The target was autolysin from Streptococcus pneumoniae.

Target sequence: MSAATGWQKNSTGYWYVHSDGSYPKDKFEKINGTWYYFDGSGYMLADRWKKHTDGNWYWFDNSGEMATGWKKIAEKWYYFDVEGAMKTGWVKYKDTWYYLDAKEGAMVSNAFIQSADGTGWYYLKPNGTLADKPDFTVEPDGLITVK

Starting minibinder sequence: QSLEEQLKIKKKELRNLLKDAMAQIKKYNALGKKSDKDMKEHERIMDKKVDKIYDKRKEIRKLKKKIKKANQ

Every structure and every change in binding described here came from prediction, not from measurement.

The first variant changed binder leucine 18 to threonine, glutamate 43 to serine and aspartate 47 to arginine, and was predicted to destabilize the complex. In the parent, the best design so far, Leu18 on helix 1 packed against the target's Phe112 and Trp121. On helix 2, Glu43 lay against target Pro126, while Asp47 had no regular partner. The variant could not be placed reliably on the target, so shorter side chains covering less surface were only a possible explanation.

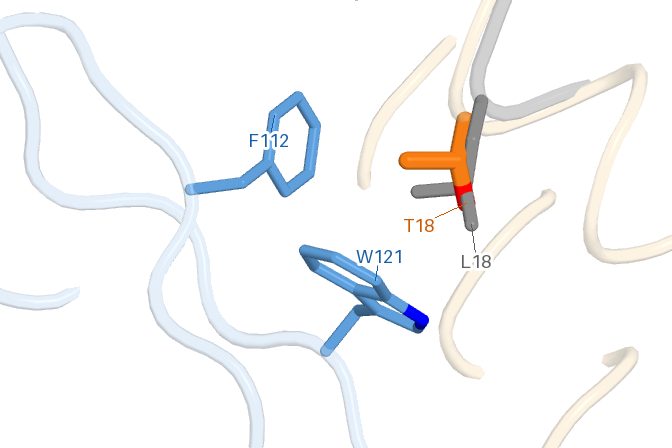
Leucine 18 to threonine, overlaid on the parent's pose near Phe112 and Trp121, with the old side chain gray, the new one orange and target residues blue. Here and below, any dashes link polar atoms that lie close in one sampled model; the text counts only contacts that most of the models share.

Replacing valine 50 with methionine, tyrosine 54 with leucine and arginine 61 with glutamate was predicted to be strongly deleterious, leaving no dependable binding mode. Val50 had packed on the target's Phe112 and Tyr123, and Arg61 had hydrogen-bonded to the backbone of target Val146. Tyr54 had lain against target Tyr122, Ala131, Lys133 and Phe136, with hydrogen bonds to the backbone of Tyr123 and Ala131. Leucine offers neither a ring nor a hydroxyl, which may have contributed.

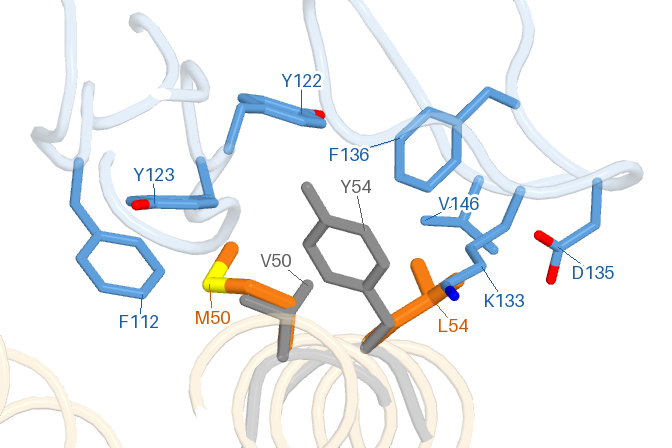
Tyrosine 54 to leucine and valine 50 to methionine, overlaid on the parent's pose near target Phe112, Tyr122, Tyr123 and Phe136.

Leucine 18 to isoleucine with alanine 21 to leucine was predicted to destabilize the complex greatly. Both original residues touched the target's Phe112, and the variant's position was unresolved. Although the replacements stayed hydrophobic, leucine may have needed more room than alanine's methyl group had occupied.

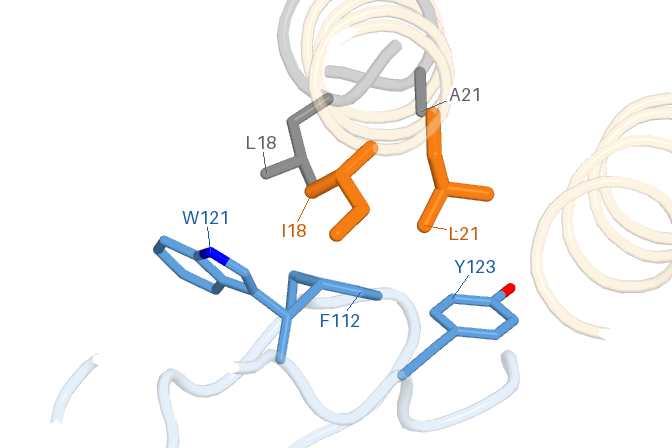
Leucine 18 to isoleucine and alanine 21 to leucine, with target Phe112, Trp121 and Tyr123.

The prediction for methionine 39 to glutamate with histidine 42 to tyrosine was neutral, and the parent was kept. Position 39 lost only a glancing contact with target Pro126. His42 had hydrogen-bonded to the target's Asn110 and Tyr123, whereas tyrosine kept only the bond to Asn110, suggesting some latitude for a polar ring here.

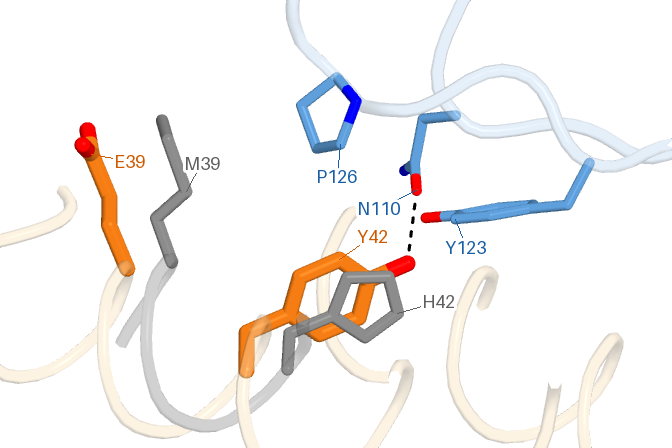
Histidine 42 to tyrosine and methionine 39 to glutamate, with target Asn110, Tyr123 and Pro126.

A variant combining alanine 21 to lysine, aspartate 51 to tryptophan and isoleucine 53 to valine was predicted to be highly deleterious and had no clear placement. Ala21 and Ile53 had both packed on target Phe112, so a long charged residue and a shortened aliphatic one may have spoiled the fit around that ring. Tryptophan also removed a negative charge near target Lys133.

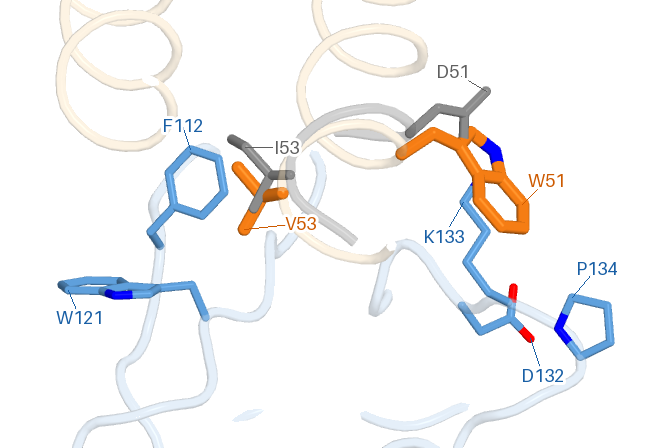
Aspartate 51 to tryptophan and isoleucine 53 to valine, overlaid on the parent's pose near target Phe112 and Lys133.

Changing leucine 18 to tryptophan, glutamate 43 to tryptophan and arginine 61 to serine was predicted to destabilize the complex severely. No trustworthy arrangement emerged. The large rings may have been hard to accommodate where the parent met the target's Phe112, Trp121 and Pro126, and serine was probably too short to reach target Val146.

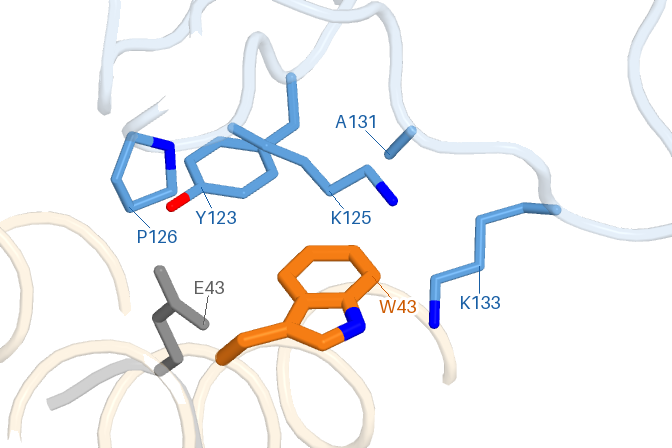
Glutamate 43 to tryptophan, with target Tyr123, Lys125 and Pro126.

Leucine 18 to asparagine, glutamate 43 to aspartate and arginine 57 to glutamate were together predicted to be neutral, and were not retained. Asn18 only grazed target Trp121, and Asp43 only grazed target Pro126, against which binder His42 now packed. Like arginine, Glu57 touched the target's Gly120 and hydrogen-bonded to the Trp121 backbone, but it traded packing on Tyr122 for a salt bridge with Lys133. The new contacts may have offset the losses. Leu18 was evidently not indispensable, so its loss alone was an incomplete explanation of the earlier results.

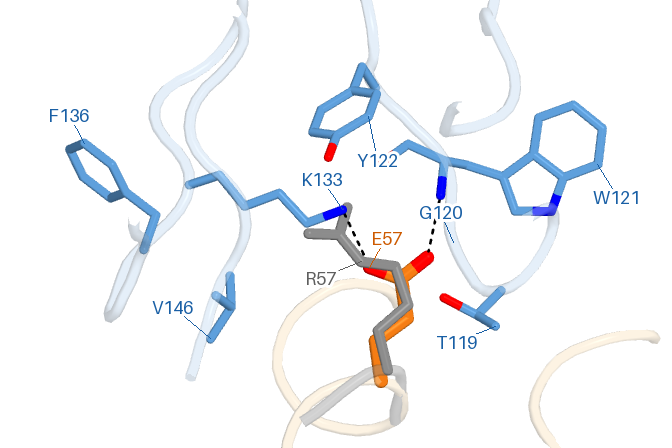
Arginine 57 to glutamate, with target Gly120, Trp121, Tyr122 and Lys133.

A strongly deleterious effect was predicted for alanine 30 to lysine, valine 50 to glutamate and tyrosine 54 to tryptophan. Ala30 had made no consistent contact, so the other two were likelier causes of the poorly defined complex. Glutamate would bring a charge against the target's Phe112 and Tyr123, while tryptophan, though aromatic, has a different outline from tyrosine and no hydroxyl.

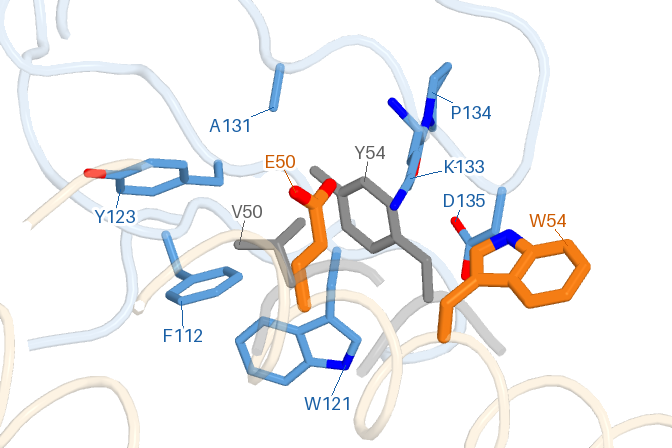
Tyrosine 54 to tryptophan and valine 50 to glutamate, with target Phe112, Tyr123, Ala131 and Lys133.

Isoleucine 25 to arginine with tyrosine 54 to lysine was predicted to destabilize the complex markedly, and the binder found no settled position. Ile25 had packed on the target's Asn110 and Phe112. Both replacements put flexible, positively charged side chains at packing sites, in the case of Lys54 close to the target's own Lys133.

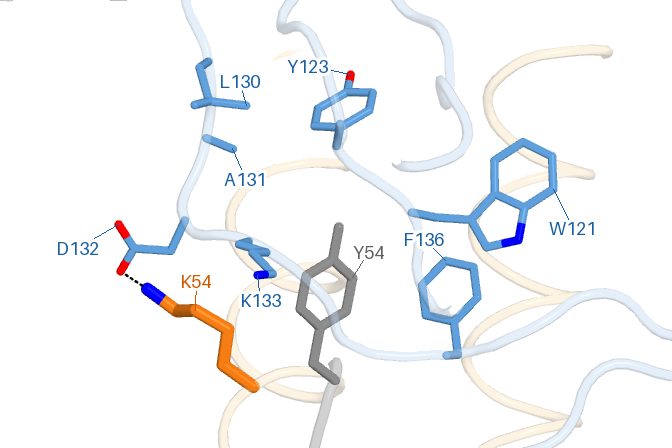
Tyrosine 54 to lysine, with target Tyr123, Ala131, Lys133 and Phe136.

Asparagine 29 to aspartate with lysine 58 to arginine was predicted to stabilize the complex, and this variant became the parent. Asp29 kept the hydrogen bond to target Asn110, as a similarly shaped acceptor could. Arg58 lacked even the light contact that lysine had made with target Asp135, while binder Arg57 gained packing on target Thr119. These small shifts did not clearly account for the gain.

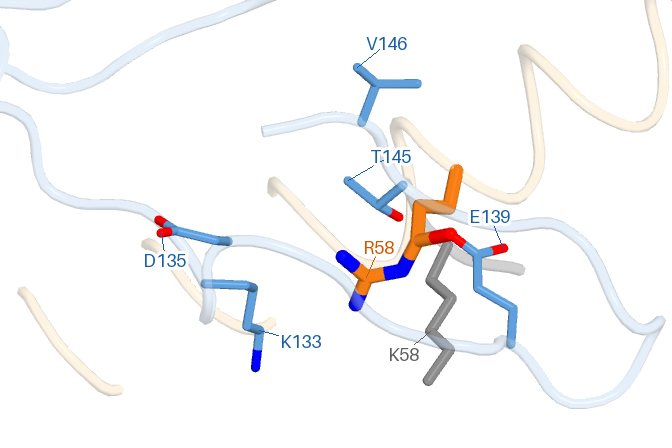
Lysine 58 to arginine, with target Lys133, Asp135 and Val146.

The variant with aspartate 29 to glycine, glutamate 43 to phenylalanine and lysine 64 to arginine was predicted to be very deleterious. Its placement was uncertain. Glu43 had only brushed target Lys125, and Lys64 target Asp117 and Thr119. Glycine, however, removed the side chain that bonded to target Asn110 and tends to loosen helices, making it a plausible contributor.

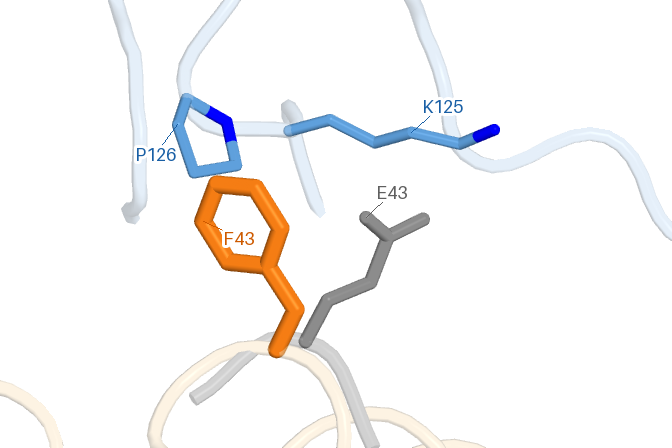
Glutamate 43 to phenylalanine, with target Lys125 and Pro126.

Glutamate 43 to aspartate, tyrosine 54 to alanine and arginine 58 to tyrosine were predicted to destabilize the complex. Asp43 remained marginal and Tyr58 found no steady partner. Ala54 merely skimmed target Lys133, giving up tyrosine's packing and both backbone hydrogen bonds, probably the main cost. Binder Leu18 also lost target Phe112. New packing of binder Tyr28 and Met39 on target Pro126, and of His42 on target Asn110, did not compensate.

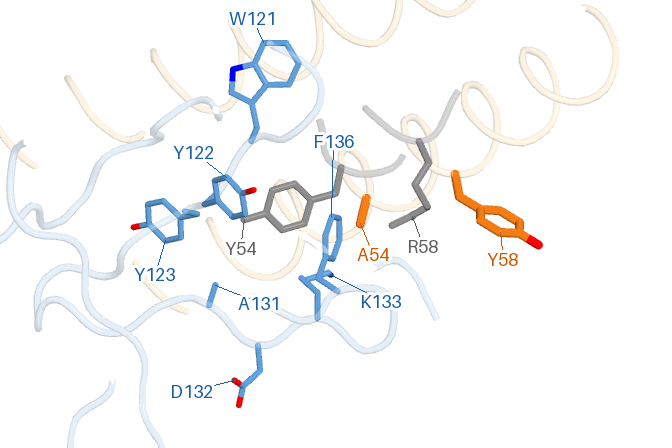
Tyrosine 54 to alanine and arginine 58 to tyrosine, with target Tyr122, Tyr123, Ala131 and Lys133.

For alanine 21 to tyrosine with isoleucine 25 to threonine, the prediction was strong destabilization, with no credible binding mode. These positions lay one helical turn apart against target Phe112, and Ile25 also touched target Asn110 and Tyr123. Tyrosine probably crowded the site, while the smaller, polar threonine would cover less of it.

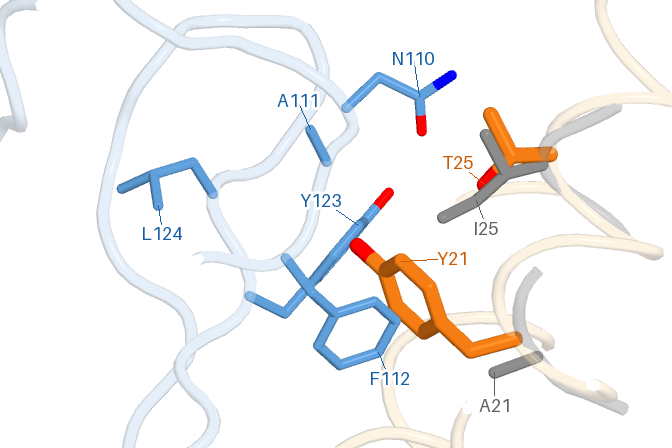
Alanine 21 to tyrosine and isoleucine 25 to threonine, overlaid on the parent's pose near target Asn110, Phe112 and Tyr123.

Leucine 14 to valine with tyrosine 54 to leucine was predicted to be severely deleterious, and the complex was ill defined. Leu14 had made only faint contact with target Trp121. Suspicion therefore fell mainly on position 54, where hydrophobicity alone seemed unable to replace tyrosine's combination of packing and hydrogen bonding.

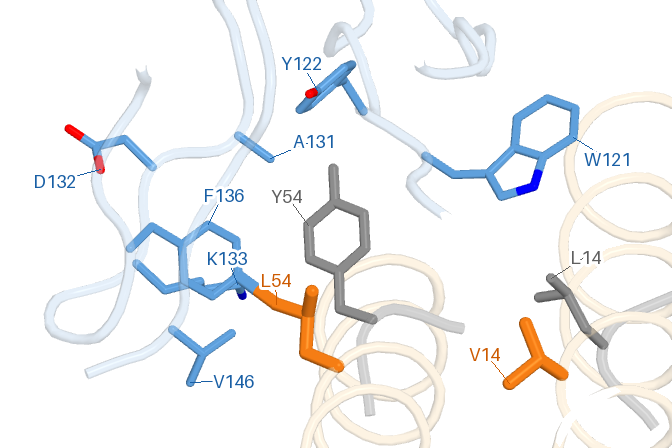
Tyrosine 54 to leucine and leucine 14 to valine, with target Trp121, Tyr122, Ala131 and Phe136.

Arginine 15 to lysine, arginine 57 to serine and leucine 63 to valine were predicted to be beneficial, and all were carried forward. Positions 15 and 63 had no regular target contact before or after. Ser57 gave up arginine's packing and its bond to the target's Trp121 backbone, only brushing Thr119, Gly120 and Trp121. Meanwhile, binder Tyr54 packed on target Phe136, Arg58 packed on target Val146, and Arg61 hydrogen-bonded to target Thr119. The smaller residue may have let its neighbors settle closer, although it was not tested alone.

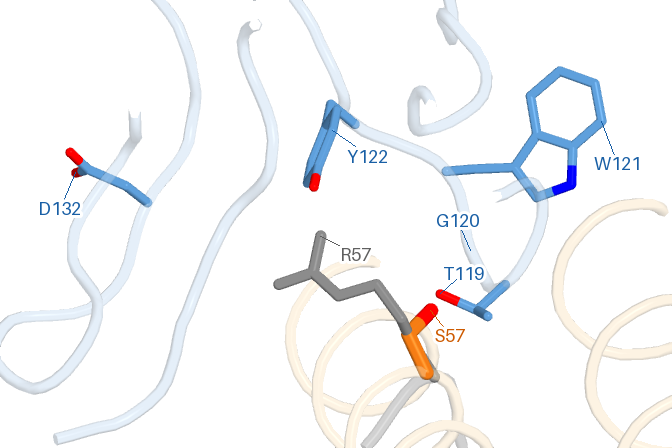
Arginine 57 to serine, with target Thr119, Gly120, Trp121 and Tyr122.

Lysine 12 to leucine, aspartate 36 to lysine and lysine 64 to isoleucine were predicted to stabilize the complex, giving a new parent. Positions 12 and 36 remained without steady partners. Ile64 packed on target Thr119, as lysine had by then done. A compact nonpolar side chain might suit threonine's methyl group, but the unchanged contacts left the gain unexplained.

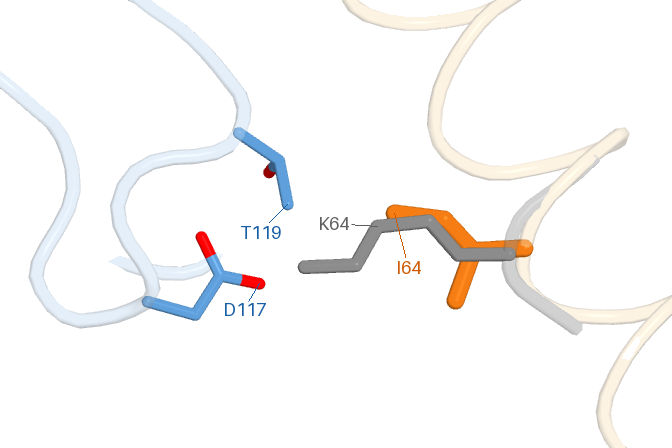
Lysine 64 to isoleucine, with target Asp117 and Thr119.

Isoleucine 25 to leucine with isoleucine 60 to proline was predicted to destabilize the complex substantially, and no reliable structure for it was obtained. Leucine's different branching could have disturbed the fit against the target's Asn110, Phe112 and Tyr123. Ile60 had scarcely met target Thr119, but proline lacks a backbone amide hydrogen and may have distorted helix 2.

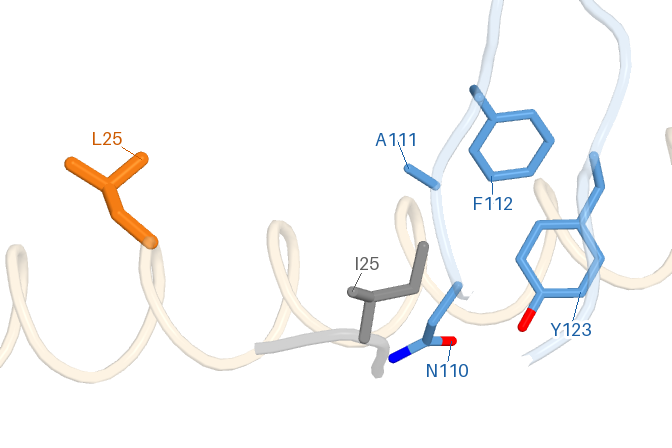
Isoleucine 25 to leucine, overlaid on the parent's pose near target Asn110, Phe112 and Tyr123.

Alanine 23 to lysine with lysine 62 to glutamate was predicted to be neutral, so the parent stood. Neither position had a persistent target contact in either design, consistent with tolerance of charge changes away from the interface.

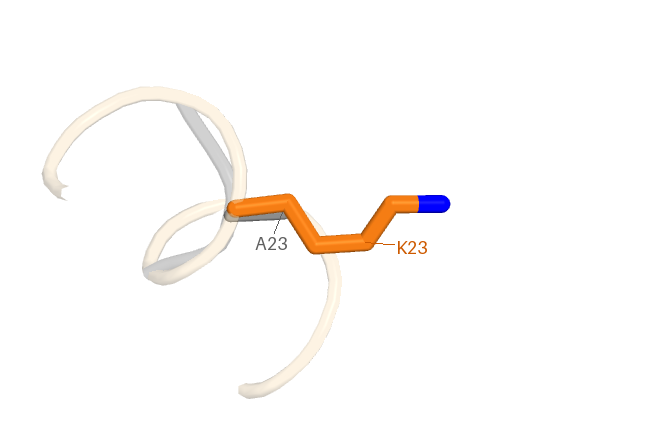
Alanine 23 to lysine, with no target residue near enough to be drawn.

The best design overall thus carried Leu12, Lys15, Asp29, Lys36, Ser57, Arg58, Val63 and Ile64. It was predicted to form a much more stable complex than the starting design, with a well-defined interface.

Final sequence: QSLEEQLKIKKLELKNLLKDAMAQIKKYDALGKKSKKDMKEHERIMDKKVDKIYDKSREIRKVIKKIKKANQ

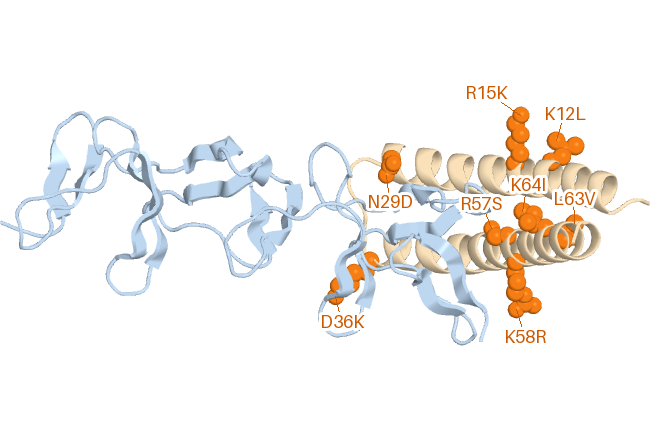
The final complex, with the target pale blue, the binder pale orange and side chains that differ from the start as orange spheres.

The predictions favored a binder that surrounded the target's Phe112, Trp121 and Tyr123 with fitted nonpolar side chains: Leu14, Leu18, Ala21, Ile25, Met46, Val50 and Ile53. A small residue at 21, isoleucine at 25 and valine at 50 appeared preferable, whereas position 18 tolerated asparagine in one combination. Tyr54 was the best-supported anchor, packing among target Tyr122, Ala131, Lys133 and Phe136 while hydrogen-bonding to the target backbone. Every variant that replaced it was predicted to be deleterious, though none changed it alone.

Around this core, the predictions favored hydrogen-bonding side chains at binder positions 29 and 42 for target Asn110. They also favored complementary charges: in the final model, binder Asp51 paired with target Lys133, and binder Arg58 with target Asp135. Binder Arg61 and Ile64 met target Thr119, and position 57 did not need a long side chain. The changes to avoid, as inferred from combined replacements, were added bulk at 21, charge at 21, 25 or 50, loss of Tyr54, and glycine or proline within the contacting helices.